# Designing a minibinder against ribosomal protein uS8

The target is small ribosomal subunit protein uS8 from the Patescibacteria group.

Target sequence: MKACFPELKNHLGNMNPIANMFTRIANASRARHESVSVPYSKFKMEIIKLLQDKKYLTESARRGKKNKRTIEVGLRYEQDAPVIHGIKMISKQSQRIYGGWQELKSFRSSRGMVIVSTSKGLLSAKDAEKEKVGGEIIARIW

Starting binder: GVDYPALLRRFLRVARYGTPADRERFYDILSDVEFDLGFSSRRRDRRIQRRIQAMLRRLERLAAQ

Predicted complex (target, then binder):
């Protein structure tokens, strides 16, 4: 009957590894680190590559003994400030948010980028609209 | 603490009945838990970490077939 059972059940059932990754990135950027380590997954690597391509991050590399189960994520700074100023999750474990390509305009922002998971891979909302694909709206970064 | 029996029950269900997407989502969860356990010096947590590493290897093999 201890709180750890409800806390653990909530932790496992409502865990969001992508939100955890973004929290680690944000914390390390505020601390002015050159990089941060996160546990590897295929989906995380896709997000990191997109952010690298869009110049929010520097180079990344898989690290770790044997199976290389971590990613070392390079953090980007310009004029002594982090390039990533903020991150907000849009889809959550409790509620996934989807949109067709025509609906992506309402999620776009002049400030930053919105990440969409589509059938053509992970794209910015701007690029997903150009490709006329929709999908799950993951997060906004600015 | 990690509730290992609950984690094991979910792993067995996902490995036997899960779609590839179910397995990828659970892989993300296990990878986070394994990573966090790596910072603990407790003997119990090291034992659980090793068991989770075995689960990760099993999911990796399933994804490769």
């Amino acid at each position: 009957m201890k709180a750890c059972f409800p806390e653990l059940k909530n932790h496992l059932g409502n865990m969001n590894p992508i939100a955890n990754m973004f929290t680690r990135i944000a914390n390390a950027s505020r601390a002015r680190h050159e990089s941060v380590s996160v546990p590897y997954s295929k989906f995380k690597m896709e997000i990191i590559k997109l952010l690298q391509d869009k110049k929010y991050l520097t180079e990344s590399a898989r690290r770790g003994k044997k199976n290389k189960r971590t990613i070392e994520v390079g953090l980007r700074y310009e004029q002594d400030a982090p390039v990533i100023h903020g991150i907000k999750m849009i889809s959550k474990q409790s509620q996934r948010i989807y949109g067709g390509w025509q609906e992506l305009k309402s999620f776009r922002s002049s400030r930053g980028m919105v990440i969409v998971s589509t059938s053509k891979g992970l794209l910015s909302a701007k690029d997903a609209e150009k490709e006329k694909v929709g999908g799950e709206i993951i997060a906004r970064i600015w | 603490g990690v509730d290992y029996p609950a984690l094991l029950r979910r792993f067995l269900r996902v490995a036997r009945y899960g779609t590839p997407a179910d397995r990828e989502r659970f892989y993300d969860i296990l990878s986070d838990v394994e990573f966090d356990l790596g910072f603990s010096s407790r003997r119990r947590d090291r034992r659980i970490q090793r068991r989770i590493q075995a689960m990760l290897r099993r999911l990796e093999r399933l994804a490769a077939q």

Nothing here is measured experimentally: structures and binding effects alike are computational predictions.

## 1. G1P + P5E + S31V

In the starting design, our first baseline, binder S31 hydrogen-bonds to the backbone of target Y40, while binder G1 and P5 make no lasting contact. What happens with G1P + P5E + S31V?

Predicted binding is essentially unchanged, and the baseline stays. The binder shifts, resting V31 against target P39 and R69 and loosening its hold on target S41. New packing may offset the lost hydrogen bonds.

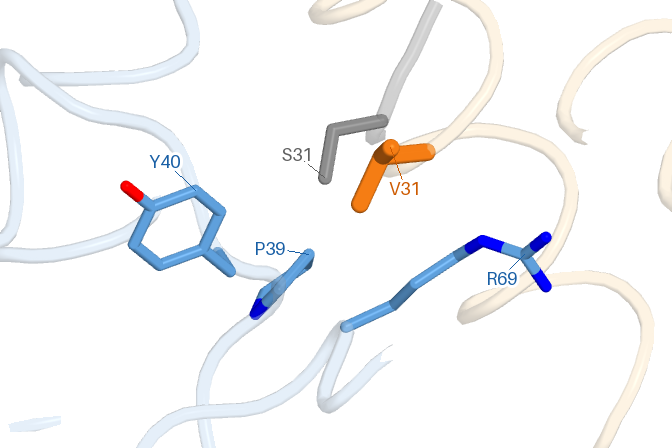
S31V beside target P39, Y40 and R69, with the old side chain gray, the new one orange and target residues blue. These views use one predicted model apiece and draw its polar contacts as dashes; a bond that most other predictions lack is treated as absent in the text.

## 2. L56Y

Binder L56, in helix 3, lies against target R69. Can a tyrosine do that job?

Predicted affinity falls sharply, and the binder cannot be placed reliably. The larger, stiffer ring may not fit where leucine does.

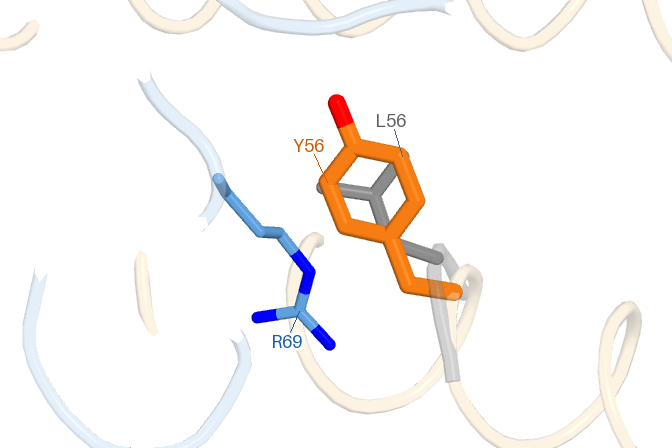
L56Y near target R69, laid onto the baseline's pose.

## 3. A6L + I29R + S31D

Binder A6 grazes target L12, binder I29 grazes target L12, M15 and P17, and binder S31 bonds to target Y40. How does A6L + I29R + S31D fare?

It is a poorer predicted binder, with no dependable bound structure. New charges near nonpolar surface could be costly, though no replacement can be singled out.

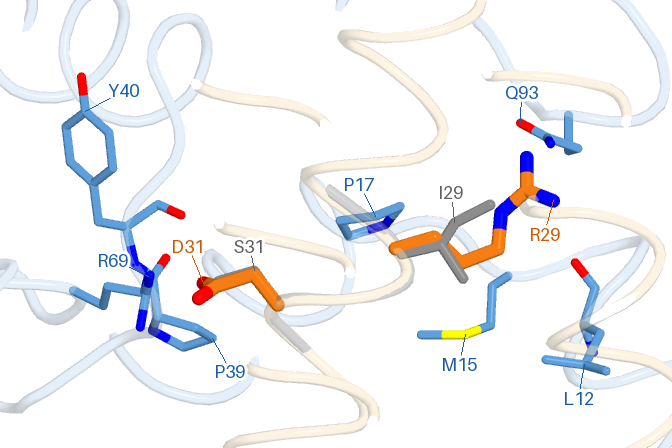
S31D and I29R laid onto the baseline's pose, near target L12, M15, P17, P39 and Y40.

## 4. A6V + E24P + R57K

Binder A6 and E24 lightly touch target L12 and K42, respectively, and binder R57 sits near the like-charged target R69. What does A6V + E24P + R57K do?

Predicted binding is greatly reduced, and the docking is uncertain. Proline may disturb helix 2, while lysine keeps a positive charge beside the target's arginine.

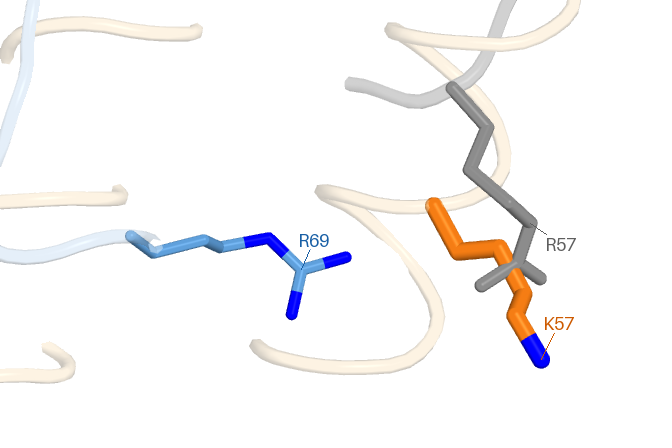
R57K beside target R69.

## 5. S31D

What if S31D comes alone, replacing only the serine that bonds to the backbone of target Y40?

Predicted affinity is much lower, and no trustworthy pose emerges. Since valine is tolerated in variant 1, the likelier problem is a partly buried charge rather than a lost hydrogen bond. Why variant 3 suffers less is unexplained.

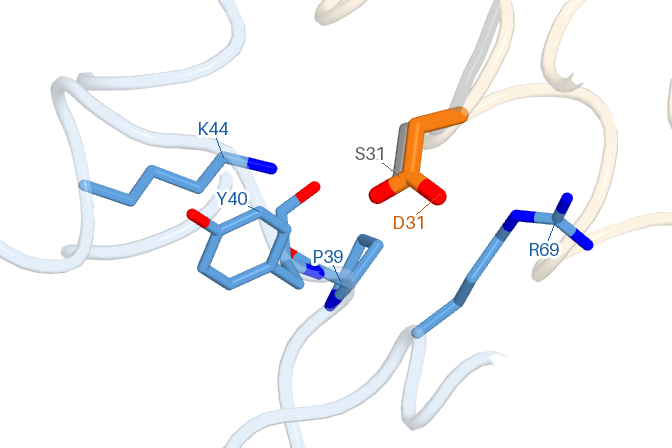
S31D laid onto the baseline's pose, with target P39, Y40, K44 and R69.

## 6. D3R + S31H + E60D

Binder D3, in a loop, has no steady partner, binder S31 bonds to target Y40, and binder E60 forms a salt bridge with target R69. Where does D3R + S31H + E60D lead?

It is predicted to diminish binding greatly, leaving the complex poorly defined. Histidine may crowd the target's backbone, or the shorter aspartate may fall short of the arginine.

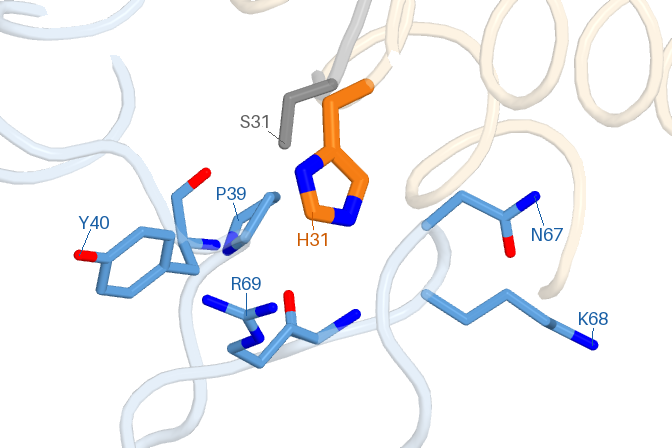
S31H among target P39, Y40, N67, K68 and R69.

## 7. F35N

Binder F35, in helix 2, nestles among target R24, S37, V38, P39 and T70. How does asparagine serve there?

Predicted affinity drops steeply, with no clear placement for the binder. A small polar amide probably cannot replace the ring's broad nonpolar contact.

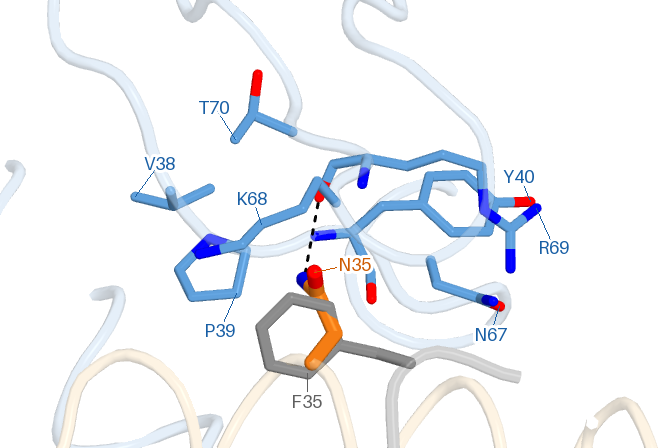
F35N with target V38, P39, Y40 and T70 among its neighbors.

## 8. D36W

Next door, binder D36 pairs with target R24. What comes of trading this acid for tryptophan?

The variant is a far poorer predicted binder, and its pose is unresolved. Losing the salt bridge, adding bulk, or both could be responsible.

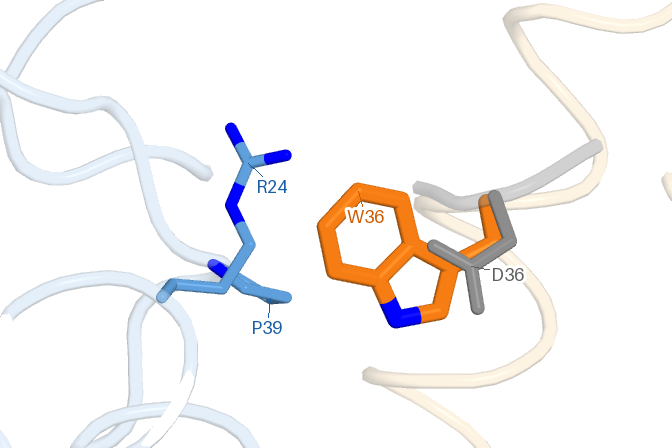
D36W beside target R24 and P39.

## 9. R25Y

Binder R25, in helix 2, only brushes target R96, another positive residue. What does a neutral tyrosine change?

Predicted affinity is lower, and the binder's position becomes uncertain. So faint an original contact does not explain the loss.

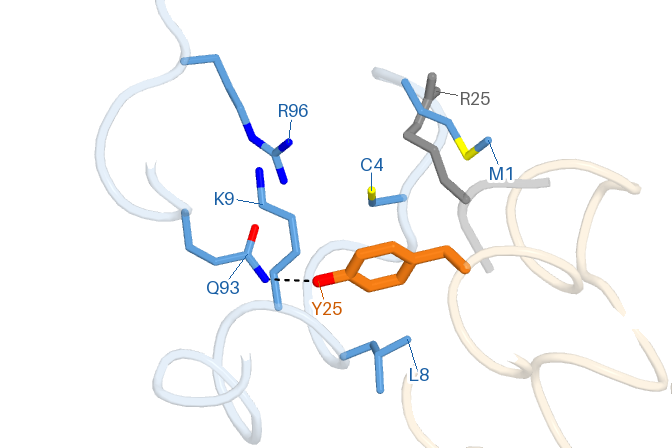
R25Y with target M1, C4, L8, K9, Q93 and R96.

## 10. E24D

Binder E24, also in helix 2, makes glancing contact with target K42. Does shortening it by one carbon matter?

Predicted affinity rises, and E24D enters the baseline. Binder D24 forms a salt bridge with target K42, probably because the shorter side chain holds its charge in a more suitable place.

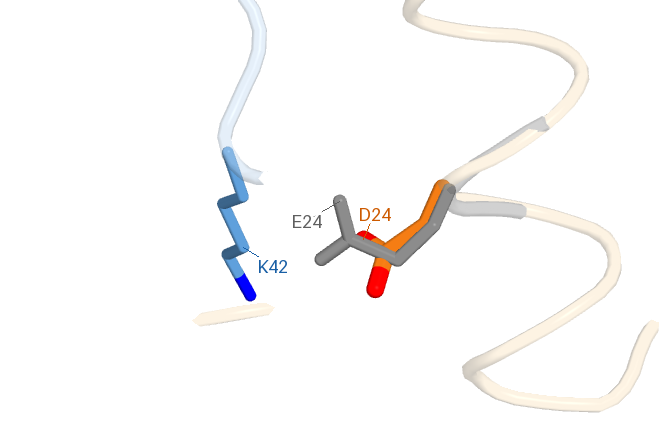
E24D beside target K42.

## 11. L7I + R10E + F39Q

In helix 1, binder L7 rests on target L12 and binder R10 skims target L12 and G13, while F39 in the binder's second helix has no stable contact. What follows from L7I + R10E + F39Q?

Predicted binding is improved, and all three replacements are carried forward. The pose shifts: binder E10 lies against target F5, E7 and L8 and hydrogen-bonds to that E7's backbone. Binder R9 forms a salt bridge with target E7, and binder V14 and R25 meet target F5.

Binder I7 only grazes target L8, and binder Q39 stays unengaged. The wider grip on the target's N-terminal stretch plausibly explains the gain, but credit belongs to the set.

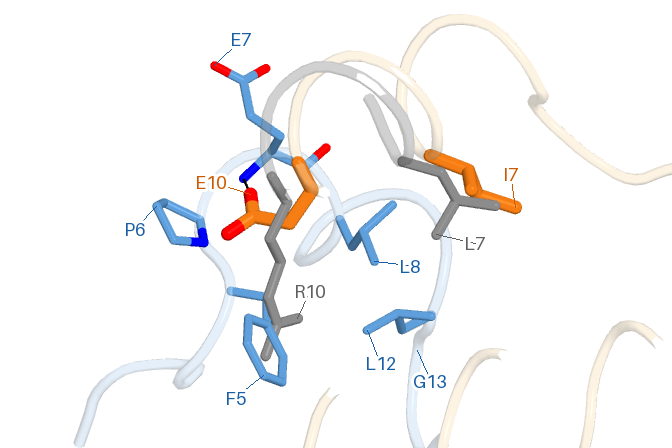
R10E and L7I with target F5, P6, E7, L8, L12 and G13.

## 12. E10V + F26Y + Y27E

Binder E10 engages target F5, E7 and L8, binder F26 presses on target F5 and L8, and binder Y27 now just brushes target Y40 and R69. What about E10V + F26Y + Y27E?

Predicted affinity falls far below the baseline's. Binder E27 gains a salt bridge with target R69, but binder positions 10, 25, 26 and 29 all release target F5, and both polar links to target E7 vanish. These losses may contribute, as may removing the ring at binder position 27.

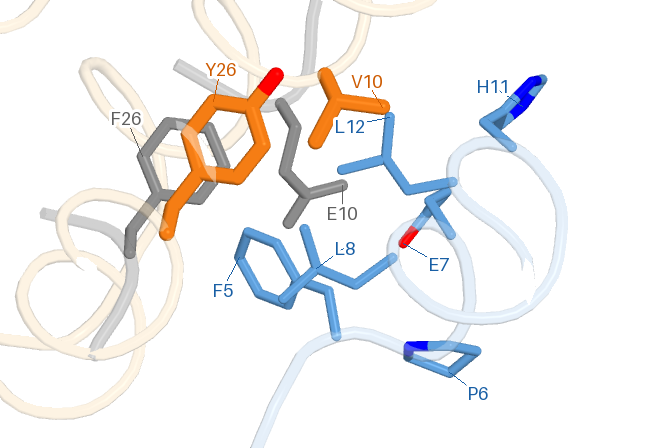
E10V and F26Y with target F5, E7, L8, H11 and L12.

## 13. R9H + E10D + R57F

Binder R9 pairs with target E7, binder E10 holds target F5, E7 and L8, and binder R57 still faces target R69. How does R9H + E10D + R57F compare?

Predicted binding is about the same, so the baseline stands. Binder H9 loses contact, binder D10 keeps only target L8, and packing around target F5 thins. Binder F57 skims target N67 and R69, and relief from charge repulsion there may balance the losses.

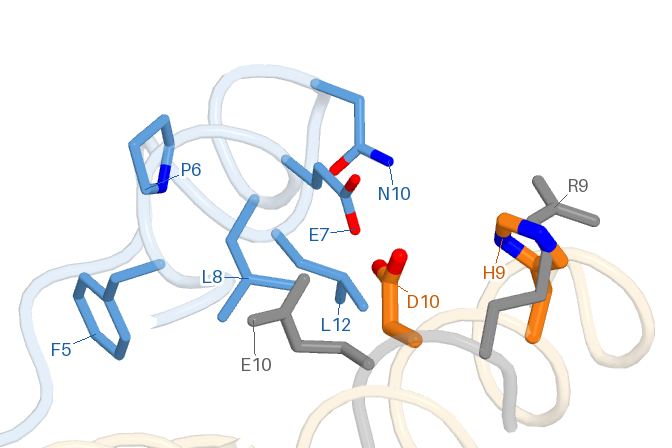
E10D and R9H with target F5, E7, L8, N10 and L12.

## 14. I7L + D32W + E60Q

Binder I7 grazes target L8. Binder D32 touches target P17 and P39, hydrogen-bonds to target N20 and pairs with target K44, while binder E60 links to target N67 and R69. What is the effect of I7L + D32W + E60Q?

This is a much poorer predicted binder. Binder L7 settles on target L8, and binder W32 spreads across a patch including target M15, M21 and V38. Yet binder Q60 disengages, and salt bridges from binder positions 24, 28, 32 and 60 disappear. Extra packing apparently cannot repay the lost charge pairing.

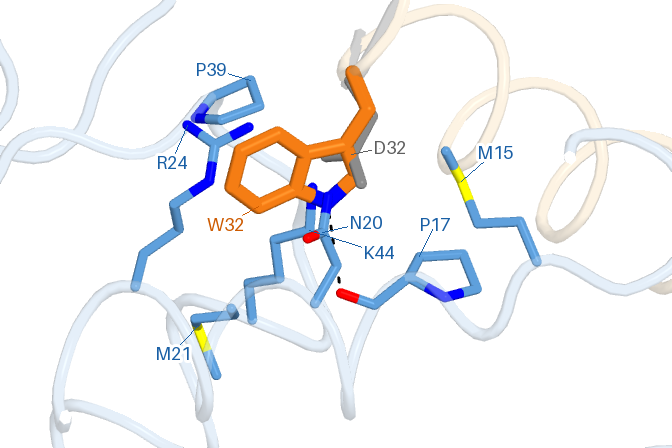
D32W among target M15, P17, N20, M21, R24, P39 and K44.

## 15. R9Y + S31W + F35S

Binder R9 pairs with target E7, binder S31 bonds to target Y40, and binder F35 sits among target R24, S37, P39 and T70. What should we expect of R9Y + S31W + F35S?

Predicted binding is severely reduced, with no reliable bound arrangement. Losing the phenylalanine ring echoes variant 7, although the other replacements may also hurt.

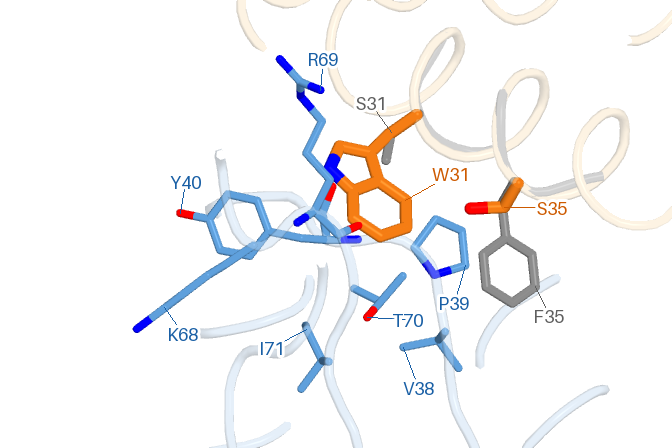
S31W and F35S laid onto the baseline's pose, near target V38, P39, Y40, R69 and T70.

## 16. F35Y

Suppose binder F35, against target R24, S37, P39 and T70, gains a hydroxyl. What then?

Predicted affinity holds roughly level, and the baseline keeps phenylalanine. Binder Y35 still contacts target R24, P39 and T70, suggesting that the ring is what matters.

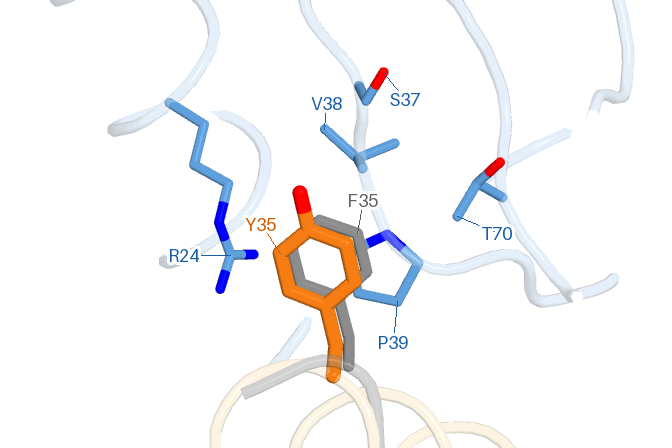
F35Y with target R24, S37, V38, P39 and T70.

## 17. I7L + V33L + R57D

Binder I7 and V33 scarcely reach target L8 and M15, respectively, and binder R57 remains near target R69. How does I7L + V33L + R57D turn out?

It is predicted to boost binding and becomes the baseline. Binder L7 fits against target L8, binder L33 reaches target L12 and M15, and binder D57 forms a salt bridge with target R69. Closer nonpolar packing and turning repulsion into attraction may both help, though neither is tested alone.

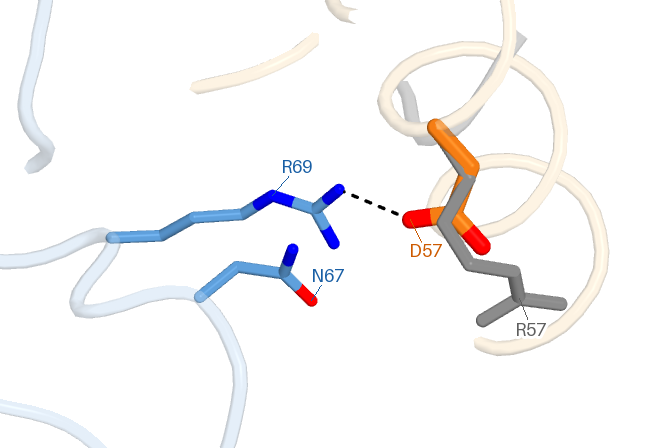
R57D beside target N67 and R69.

## What the target asks of a binder

Variant 17 is the best overall, with far higher predicted affinity than the start. It carries R10E + E24D + V33L + F39Q + R57D, with position 7 back to leucine.

Final binder: GVDYPALLREFLRVARYGTPADRDRFYDILSDLEFDLGQSSRRRDRRIQRRIQAMLDRLERLAAQ

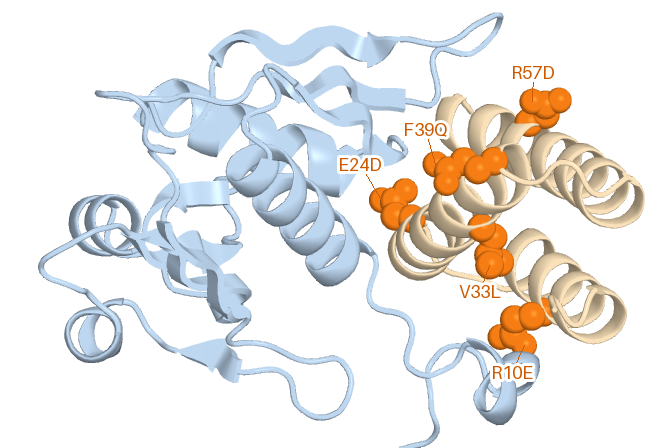
The final complex, with the target pale blue, the binder pale orange and side chains that differ from the start as orange spheres.

The predictions favor an interface centered on binder helix 2. An aromatic ring at binder position 35 covers the patch around target P39, while binder aspartates 28, 32 and 36 meet target K44 and R24. Binder position 31 accepts small, neutral serine or valine. At binder position 24, aspartate is preferred to glutamate, although its bridge to target K42 is not among the final model's firm contacts.

On either side, the evidence comes mostly from combined replacements. In binder helix 3, the predictions favor leucine at 56 and acids at 57 and 60 around target R69. Binder R9 and E10 engage target E7, and nonpolar binder residues 7, 14, 26, 29 and 33 cover target F5, L8, L12 and M15.

In the binder, the predictions argue against aspartate at 31, a small polar residue at 35, tryptophan at 36, and tyrosine at 25 or 56. More tentatively, they discourage proline in helix 2 and giving up salt bridges for sheer bulk.